# Reading an interface one swap at a time: a minibinder for RuvA

The starting design is an 88-residue minibinder that lays its first two helices against a mostly helical surface of RuvA, a subunit of the bacterial Holliday junction branch migration complex. All structures and binding effects here come from computation, not measurement.

Target sequence: MINHLDGTIEDFDDEVVVLNVNGIGFEILVGRVSGVEIGKSLRLYTVWRFNSEDGYTIFGFETPQESKLLKTITSKVSGVGGKTALSLLKTLTPGQIADAVIHEKAHVFRAVSGIGPKMSERIVLELRDVMAGMPVQPGSIGKSDEIDEARAALRALGFSIGEIEKAFDGIKGKGASSEEIIKHALSRLSK

Starting design: GEEEKEKLRKIALLLAKGLLKKLPKFISSDSLFKMFKKLMKILAELMGDEEVFEKFKEKFPDVEEVRKNIEKFKEFMEELLEELEEKQ

The predicted pose of the binder on its target:
């Protein structure tokens, strides 16, 4: 249908961008979008959804890979609608989603608002074949990837999610390796 | 100083105990064993003894070798624990 919109940002908040396309203002629920400011030109790859209660909802992403992943999640996972899938993509990168599905880490999806234990397990089960067939690019050397690796290591050592998140509190700084994060967290956990 | 050494020893002890306690999990897959190797490197760094990691790599180059020699591996880890818990 409509694949993307090229426009200028007129307004925004944490959830929505108002994109002006030649005099038409589109309200778009956005995933991860960097460098958002009024007056900036932006292309968003869109997914349009209709339901009788809300009318049209437009989801927007900086990459076509993200828009395709939202379509896949909503089509494959029973009970996951567009807004829940958006929350998933705002909380986890595509690489993190693929990793959690491939390694059956259902607990990762519980960090996403609106996703409980049963939905977490359904996501892993119903996306398994899709993720196995998709080309997996080694993730970017992003901050979240190093933290996720550290979290996985500490989980494997038997620490609870609560203990780990408390140990991660205040860990800031670009470029920290997972080894450095693990050492720092272990120092806090060894009290 | 000695306070810093004691802190590192406590961290190393926590890590070593976790590795031994959770060993069956870490050797259950190649990806978990890759994570185990990273944790062993950290342990060696905390102990200030790079030979620990080199001996580990030499004796247990892959998960199959650990599985075949699980009792020898447990002895290796227990010796590290004894060193960390104290030489008198």
């Amino acid at each position: 249908m409509i694949n993307h919109l090229d426009g200028t940002i007129e307004d925004f908040d944490d959830e929505v961008v108002v994109l002006n396309v030649n005099g038409i203002g589109f309200e778009i629920l956005v995933g991860r979008v960097s460098g958002v400011e009024i007056g900036k030109s932006l292309r968003l790859y869109t997914v349009w959804r209709f339901n009788s209660e809300d009318g049209y909802t437009i989801f927007g992403f900086e990459t076509p890979q993200e828009s395709k992943l939202l379509k896949t999640i909503t089509s494959k996972v029973s009970g996951v609608g567009g807004k829940t899938a958006l929350s998933l993509l705002k909380t986890l990168t595509p690489g993190q989603i693929a990793d959690a599905v491939i390694h059956e880490k259902a607990h990762v999806f519980r960090a996403v608002s609106g996703i409980g234990p049963k939905m977490s397990e359904r996501i892993v089960l119903e996306l398994r074949d899709v993720m196995a067939g998709m080309p997996v690019q080694p993730g970017s050397i992003g901050k979240s990837d190093e933290i996720d690796e550290a979290r996985a290591a500490l989980r494997a050592l038997g620490f609870s999610i609560g203990e780990i998140e408390k140990a991660f509190d205040g860990i800031k700084g670009k470029g920290a390796s997972s080894e450095e994060i693990i050492k720092h967290a272990l120092s806090r956990l060894s009290k | 100083g000695e306070e810093e050494k004691e802190k590192l020893r406590k961290i190393a002890l926590l890590l070593a105990k976790g590795l031994l306690k959770k060993l069956p999990k870490f050797i259950s897959s190649d990806s978990l064993f890759k994570m185990f190797k990273k944790l062993m490197k950290i342990l060696a760094e905390l102990m200030g003894d790079e030979e620990v990691f080199e001996k580990f790599k030499e004796k247990f180059p892959d998960v199959e070798e650990v599985r075949k020699n699980i009792e020898k591996f447990k002895e290796f880890m227990e010796e590290l624990l004894e060193e960390l818990e104290e030489k008198q």

On binder helix 1, I11 and L14 cover the area around target L186, while L15, L19, K22 and F26 gather around target L157, and K25 rests on target A156. On helix 2, M35, L39 and I42 extend this greasy face across target A152, A153 and I182. Binder K38 and E45 form salt bridges with target E149 and K183, respectively.

Each mutant is made from, and compared with, the working design, meaning the best design so far. Residues numbered above 100 always belong to the target, and the others to the binder.

## 1. L14Y/L15P/K25Y/E45D

With L14Y/L15P/K25Y/E45D, predicted target engagement is reduced relative to the working design. Before the swaps, L14 sits among target F159, L186, L189 and S190, and L15 spans target L157 and L186. The mutant cannot be placed reliably, so its contacts are unknown. Proline is a suspect because it lacks the backbone hydrogen that a helix relies on, but any of the four swaps could contribute.

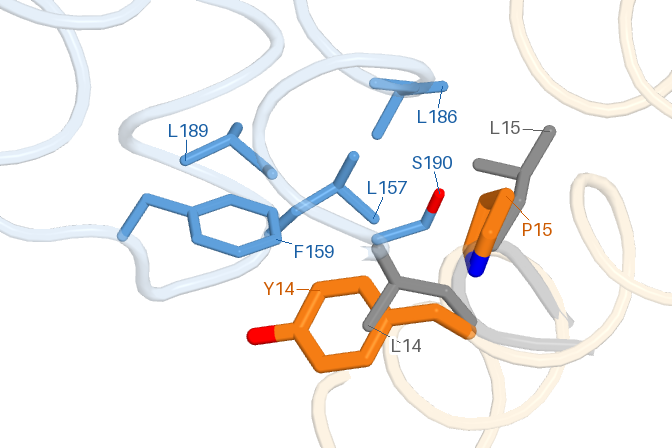
L14Y and L15P laid onto the earlier pose near target L157, F159 and L186, with old side chains gray, new ones orange and target residues blue. Only one of the repeated predictions is pictured each time, with dashes for its possible hydrogen bonds; some don't hold up in repeat predictions, and the text doesn't count them.

## 2. I11L/L14A/K22E/L39Q

The I11L/L14A/K22E/L39Q mutant is predicted to engage the target far less strongly than the working design does. No dependable binding arrangement emerges. Alanine removes most of the side chain at position 14, and glutamine puts a polar amide where L39 meets target L157 and I182. A loss of hydrophobic contact is plausible, though the reshaping at 11 and the charge reversal at 22 may also matter.

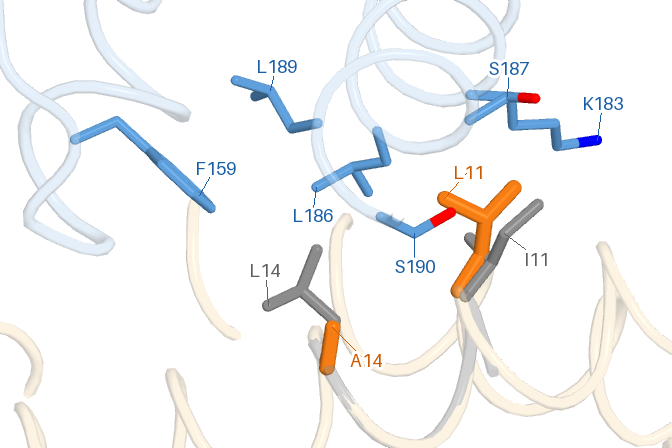
I11L and L14A laid onto the earlier pose near target F159, L186, S187 and L189.

## 3. L14F/K38L/L39V/I42L

In this binder, L14F/K38L/L39V/I42L sharply reduces predicted binding. The mutant's position on the target is uncertain. In the working design, K38, L39 and I42 together cover target E179, I182 and K183, and K38 also pairs with target E149. All four new side chains are hydrophobic, so greasiness alone seems insufficient on this face.

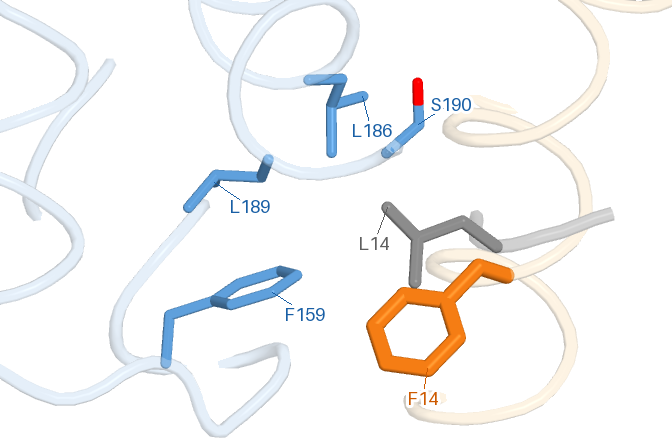
L14F laid onto the earlier pose among target F159, L186, L189 and S190.

## 4. L14M

Once L14M is introduced, the modelled interaction with the target weakens. Even this mild swap leaves no trustworthy placement. Methionine is about the size of leucine but unbranched and more flexible, so the patch around target F159, L186 and L189 may prefer leucine's shape.

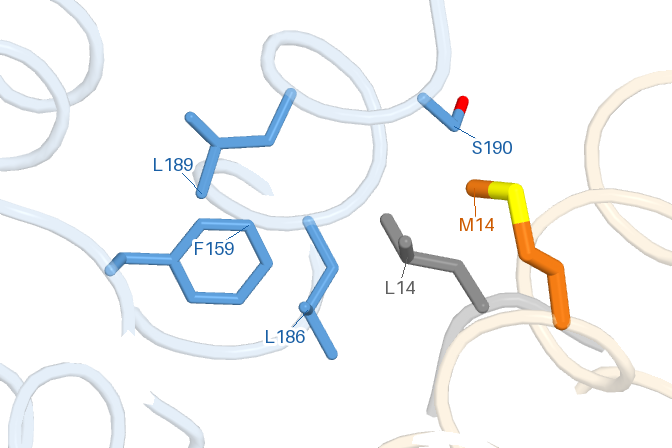
L14M laid onto the earlier pose among target F159, L186, L189 and S190.

## 5. I11V/L14I/M35W/L39F

The computed effect of I11V/L14I/M35W/L39F is a large drop in target engagement. Binder M35 normally lies on target A152 and A153, whose small side chains let a helix approach closely, and L39 fits against target L157 and I182. Aromatic rings could crowd this seam, while valine and isoleucine reshape helix 1's face. With no reliable model of the complex, both ideas remain inferences.

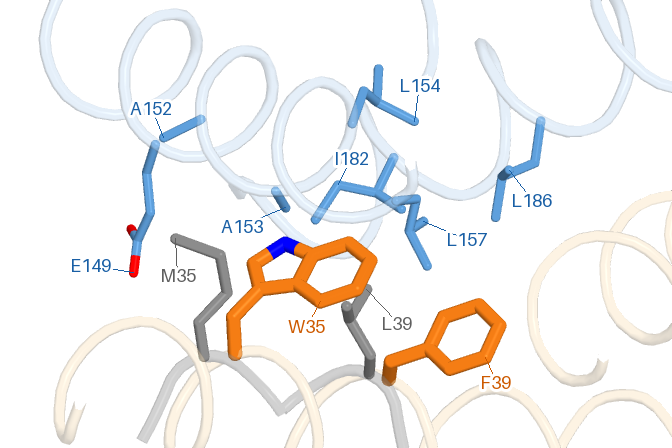
M35W and L39F laid onto the earlier pose near target A152, A153, L157 and I182.

## 6. K38L

The K38L mutant is expected to engage the target much less strongly than the working design does. Binder K38 makes a salt bridge with target E149, donates a hydrogen bond to target S178 and lies along target E179. Leucine can make neither polar bond, and its branched end may fit poorly where a slender chain ran. The mutant finds no convincing placement, so charge and shape are both candidate causes.

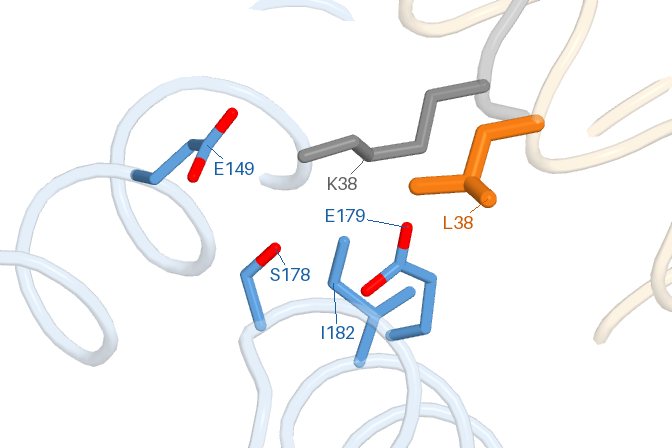
K38L laid onto the earlier pose near target E149, S178, E179 and I182.

## 7. L14K/L15I/F26L/I42F

In this binder, L14K/L15I/F26L/I42F greatly reduces computed binding. The new contacts cannot be read with confidence. Lysine brings a charge to the largely nonpolar patch around target F159 and L186, which is probably costly. The other swaps alter side chains touching target L157 and I182, so the blame cannot be assigned to lysine alone.

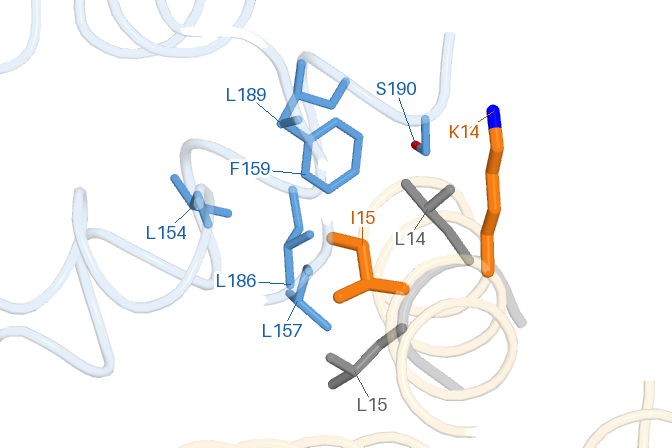
L14K and L15I laid onto the earlier pose near target L157, F159, L186 and L189.

## 8. L39A

Once L39A is introduced, the predicted interaction weakens severely. Binder L39 reaches both target L157 and I182, and without it the binder has no well-defined position. Alanine suits a helix well, so the likely problem is the hollow left by removing three carbons from the middle of the interface. The starting sequence remains the working design.

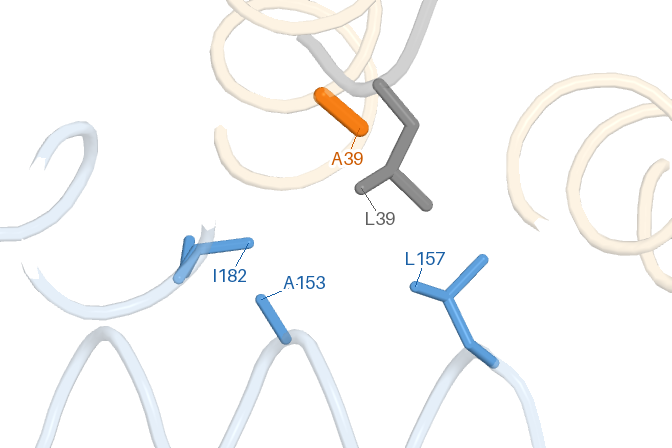
L39A beside target A153, L157 and I182.

## 9. I11M

With I11M, predicted target engagement improves relative to the working design. Where isoleucine touched target L186 and S187, methionine touches L186 and S190, and the binder shifts. Binder L8 now meets target S187 and S190, and L15 reaches target F159, while L14 gives up target F159, L189 and S190. The longer, more flexible chain may let helix 1 settle more comfortably. I11M is carried forward.

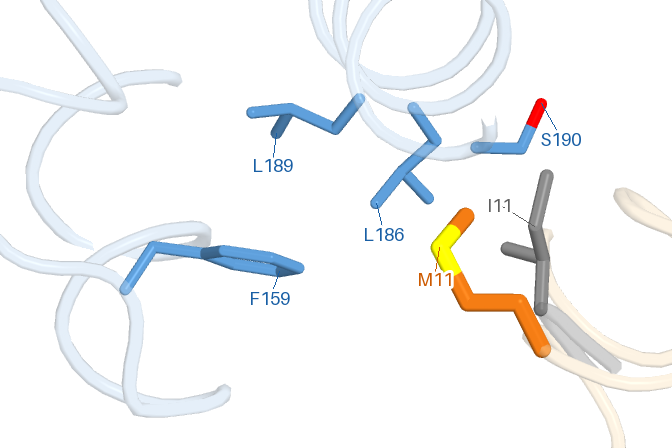
I11M near target F159, L186, L189 and S190, with the old binder laid onto the new pose.

## 10. K22Y/I42Y/L43F/E45D

The K22Y/I42Y/L43F/E45D mutant is predicted to engage the target far more weakly than the working design does. Beforehand, K22 hydrogen-bonds to the backbone of target A156, I42 nestles among target E179, I182 and K183, and L43 grazes target L157 and L186. Three new rings may overfill these spaces, and the shorter D45 may struggle to reach target K183. The modelled complex is too uncertain to tell.

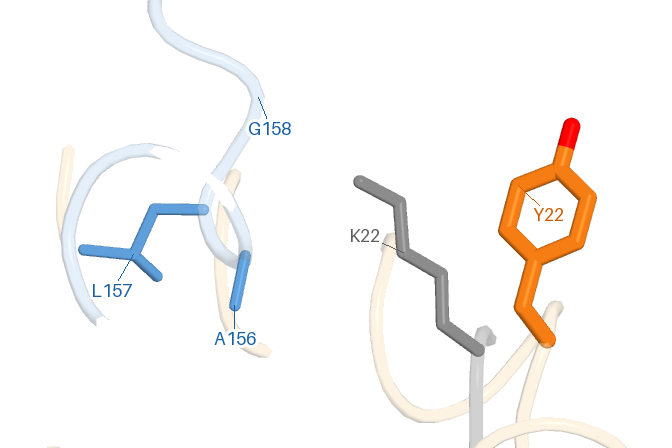
K22Y laid onto the earlier pose near target A156, L157 and G158.

## 11. K22N

In this binder, K22N boosts predicted binding. The hydrogen bond from position 22 moves from the backbone of target A156 to that of L157, which asparagine also leans against. A short amide may suit this spot because it gives up less freedom than lysine when held in place.

The binder shifts again: K7 bonds to the backbone of target S187, M11 trades target S190 for K183, and L8 leaves target S187 and S190. K22N joins I11M in the working design.

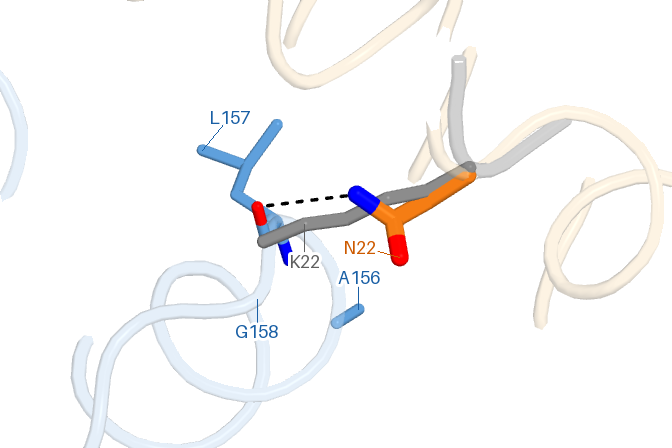
K22N near target A156, L157 and G158, with the old binder laid onto the new pose.

## 12. S31Y

Once S31Y is introduced, the modelled interaction keeps about the same strength. Serine has no lasting contact with the target, and tyrosine only brushes target A152, although the binder moves. So light a touch apparently adds little, and the working design keeps S31.

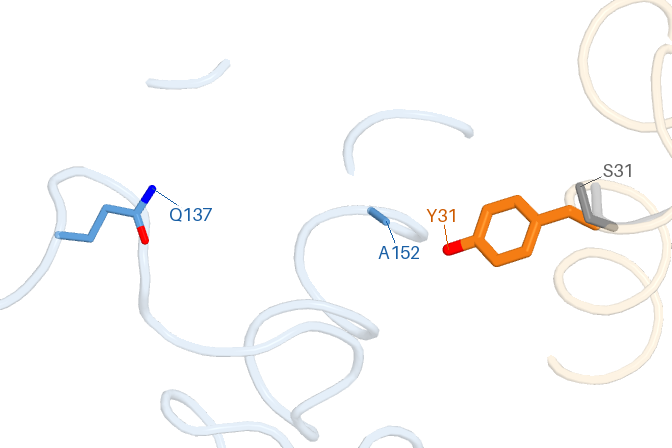
S31Y near target Q137 and A152.

## 13. K72E

With K72E, computed target engagement is comparable to that of the working design. Position 72 lies on binder helix 5, where neither lysine nor glutamate keeps contact with the target. That probably explains why even a charge reversal matters so little. The swap is not kept.

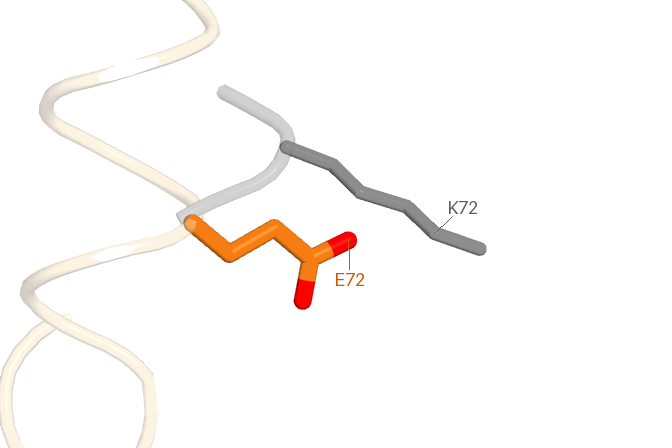
K72E, with no target residue close enough to be drawn.

## 14. G18R/K25R/S31Y/K38M

The G18R/K25R/S31Y/K38M mutant is predicted to engage the target more strongly than the working design does. Whereas G18 scarcely reached target L157, R18 lies against target L157 and F159 and hydrogen-bonds to the backbone of L157 and G158. Binder R25 keeps the contact with target A156 and adds a salt bridge to E104 and a bond to the backbone of R155, though it approaches the like-charged R128. Arginine is well built for such roles, with a long stem for packing and a tip rich in hydrogen-bond donors.

With the binder repositioned, Y31 rests on target H103. Binder M38 loses lysine's bonds to target E149 and S178 but lies against E179 and I182. A charge at 38 is therefore dispensable here, despite the K38L result. Perhaps unbranched methionine fits where leucine cannot, or perhaps the other swaps compensate. No single swap can take the credit, and all four are carried forward.

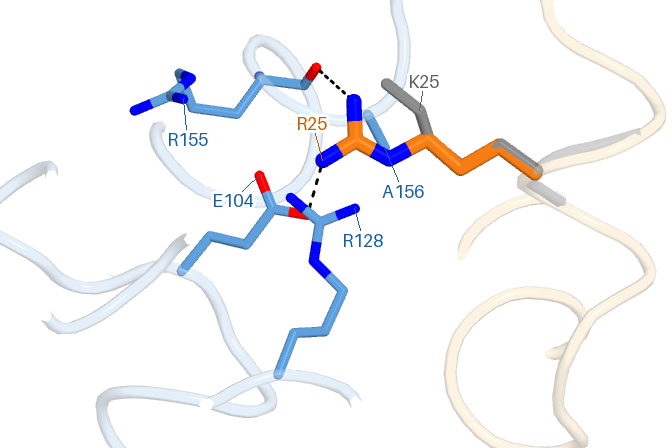
K25R near target E104, R128, R155 and A156, with the old binder laid onto the new pose.

## 15. L32M

In this binder, L32M leaves predicted binding essentially unaltered. Both side chains only skim target A156, so exchanging one hydrophobic residue for another seems to matter little at this fringe. The working design keeps L32.

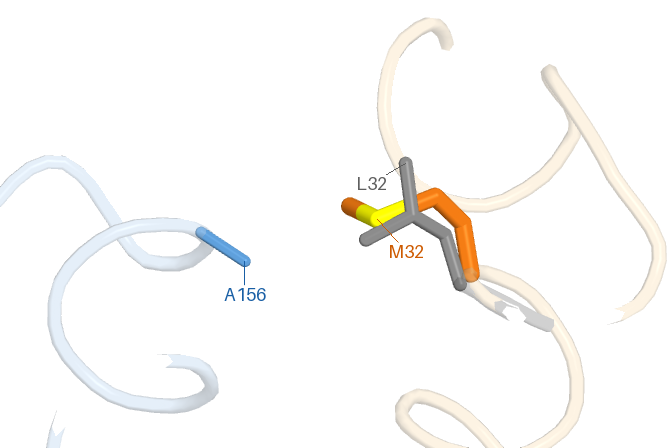
L32M near target A156, with the old binder laid onto the new pose.

## 16. E45P

Once E45P is introduced, the computed interaction weakens drastically. Binder E45 pairs with target K183 despite the nearby negative charge of target E179, whereas proline holds no stable contact and probably disturbs helix 2. The binder shifts, and distant R25 loses its bonds to target E104 and R155. New contacts from Y31 to target A152 and A153, and from K34 to target S178, apparently fail to compensate. The lost charge and the backbone effect cannot be separated, and the swap is dropped.

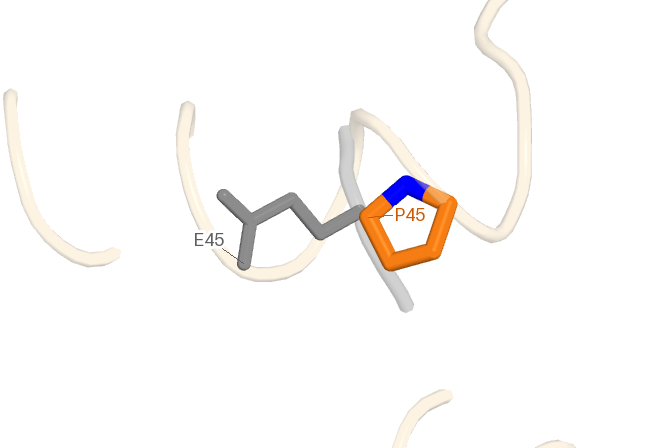
E45P, with the old binder laid onto the new pose and no target residue close enough to be drawn.

## What this target wants from a binder

The best design carries I11M/G18R/K22N/K25R/S31Y/K38M. It is predicted to bind far better than the start, and its interface is modelled with confidence.

Final design: GEEEKEKLRKMALLLAKRLLKNLPRFISSDYLFKMFKMLMKILAELMGDEEVFEKFKEKFPDVEEVRKNIEKFKEFMEELLEELEEKQ

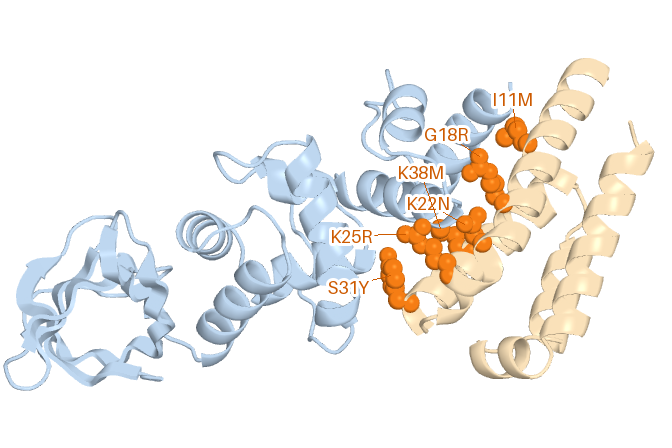
The whole final complex, with the target pale blue, the binder pale orange and side chains that differ from the start as orange spheres.

The predictions favor a closely fitted hydrophobic core over target L157, I182 and L186, supplied by binder M11, L15, L19, F26, L39 and I42. Binder L14 flanks it, again touching target F159, L189 and S190, and M35 covers target A152 and A153. Single swaps support methionine at 11 and leucine at 14 and 39.

Around that core, they favor hydrogen-bond donors aimed at the target backbone from R155 to G158. Asparagine at 22 has support on its own, while R18, R25, Y31 and M38 are favored only as a group. At 38, both tolerated residues, lysine and methionine, are long and unbranched. Complementary charges line the rim, with binder R25, K41 and E45 facing target E104, E179 and K183, respectively.

The predictions argue against alanine at 39, leucine at 38, replacing L14 and putting proline in the contact helices. Less directly, they also discourage crowding new aromatic rings into the core face of helix 2.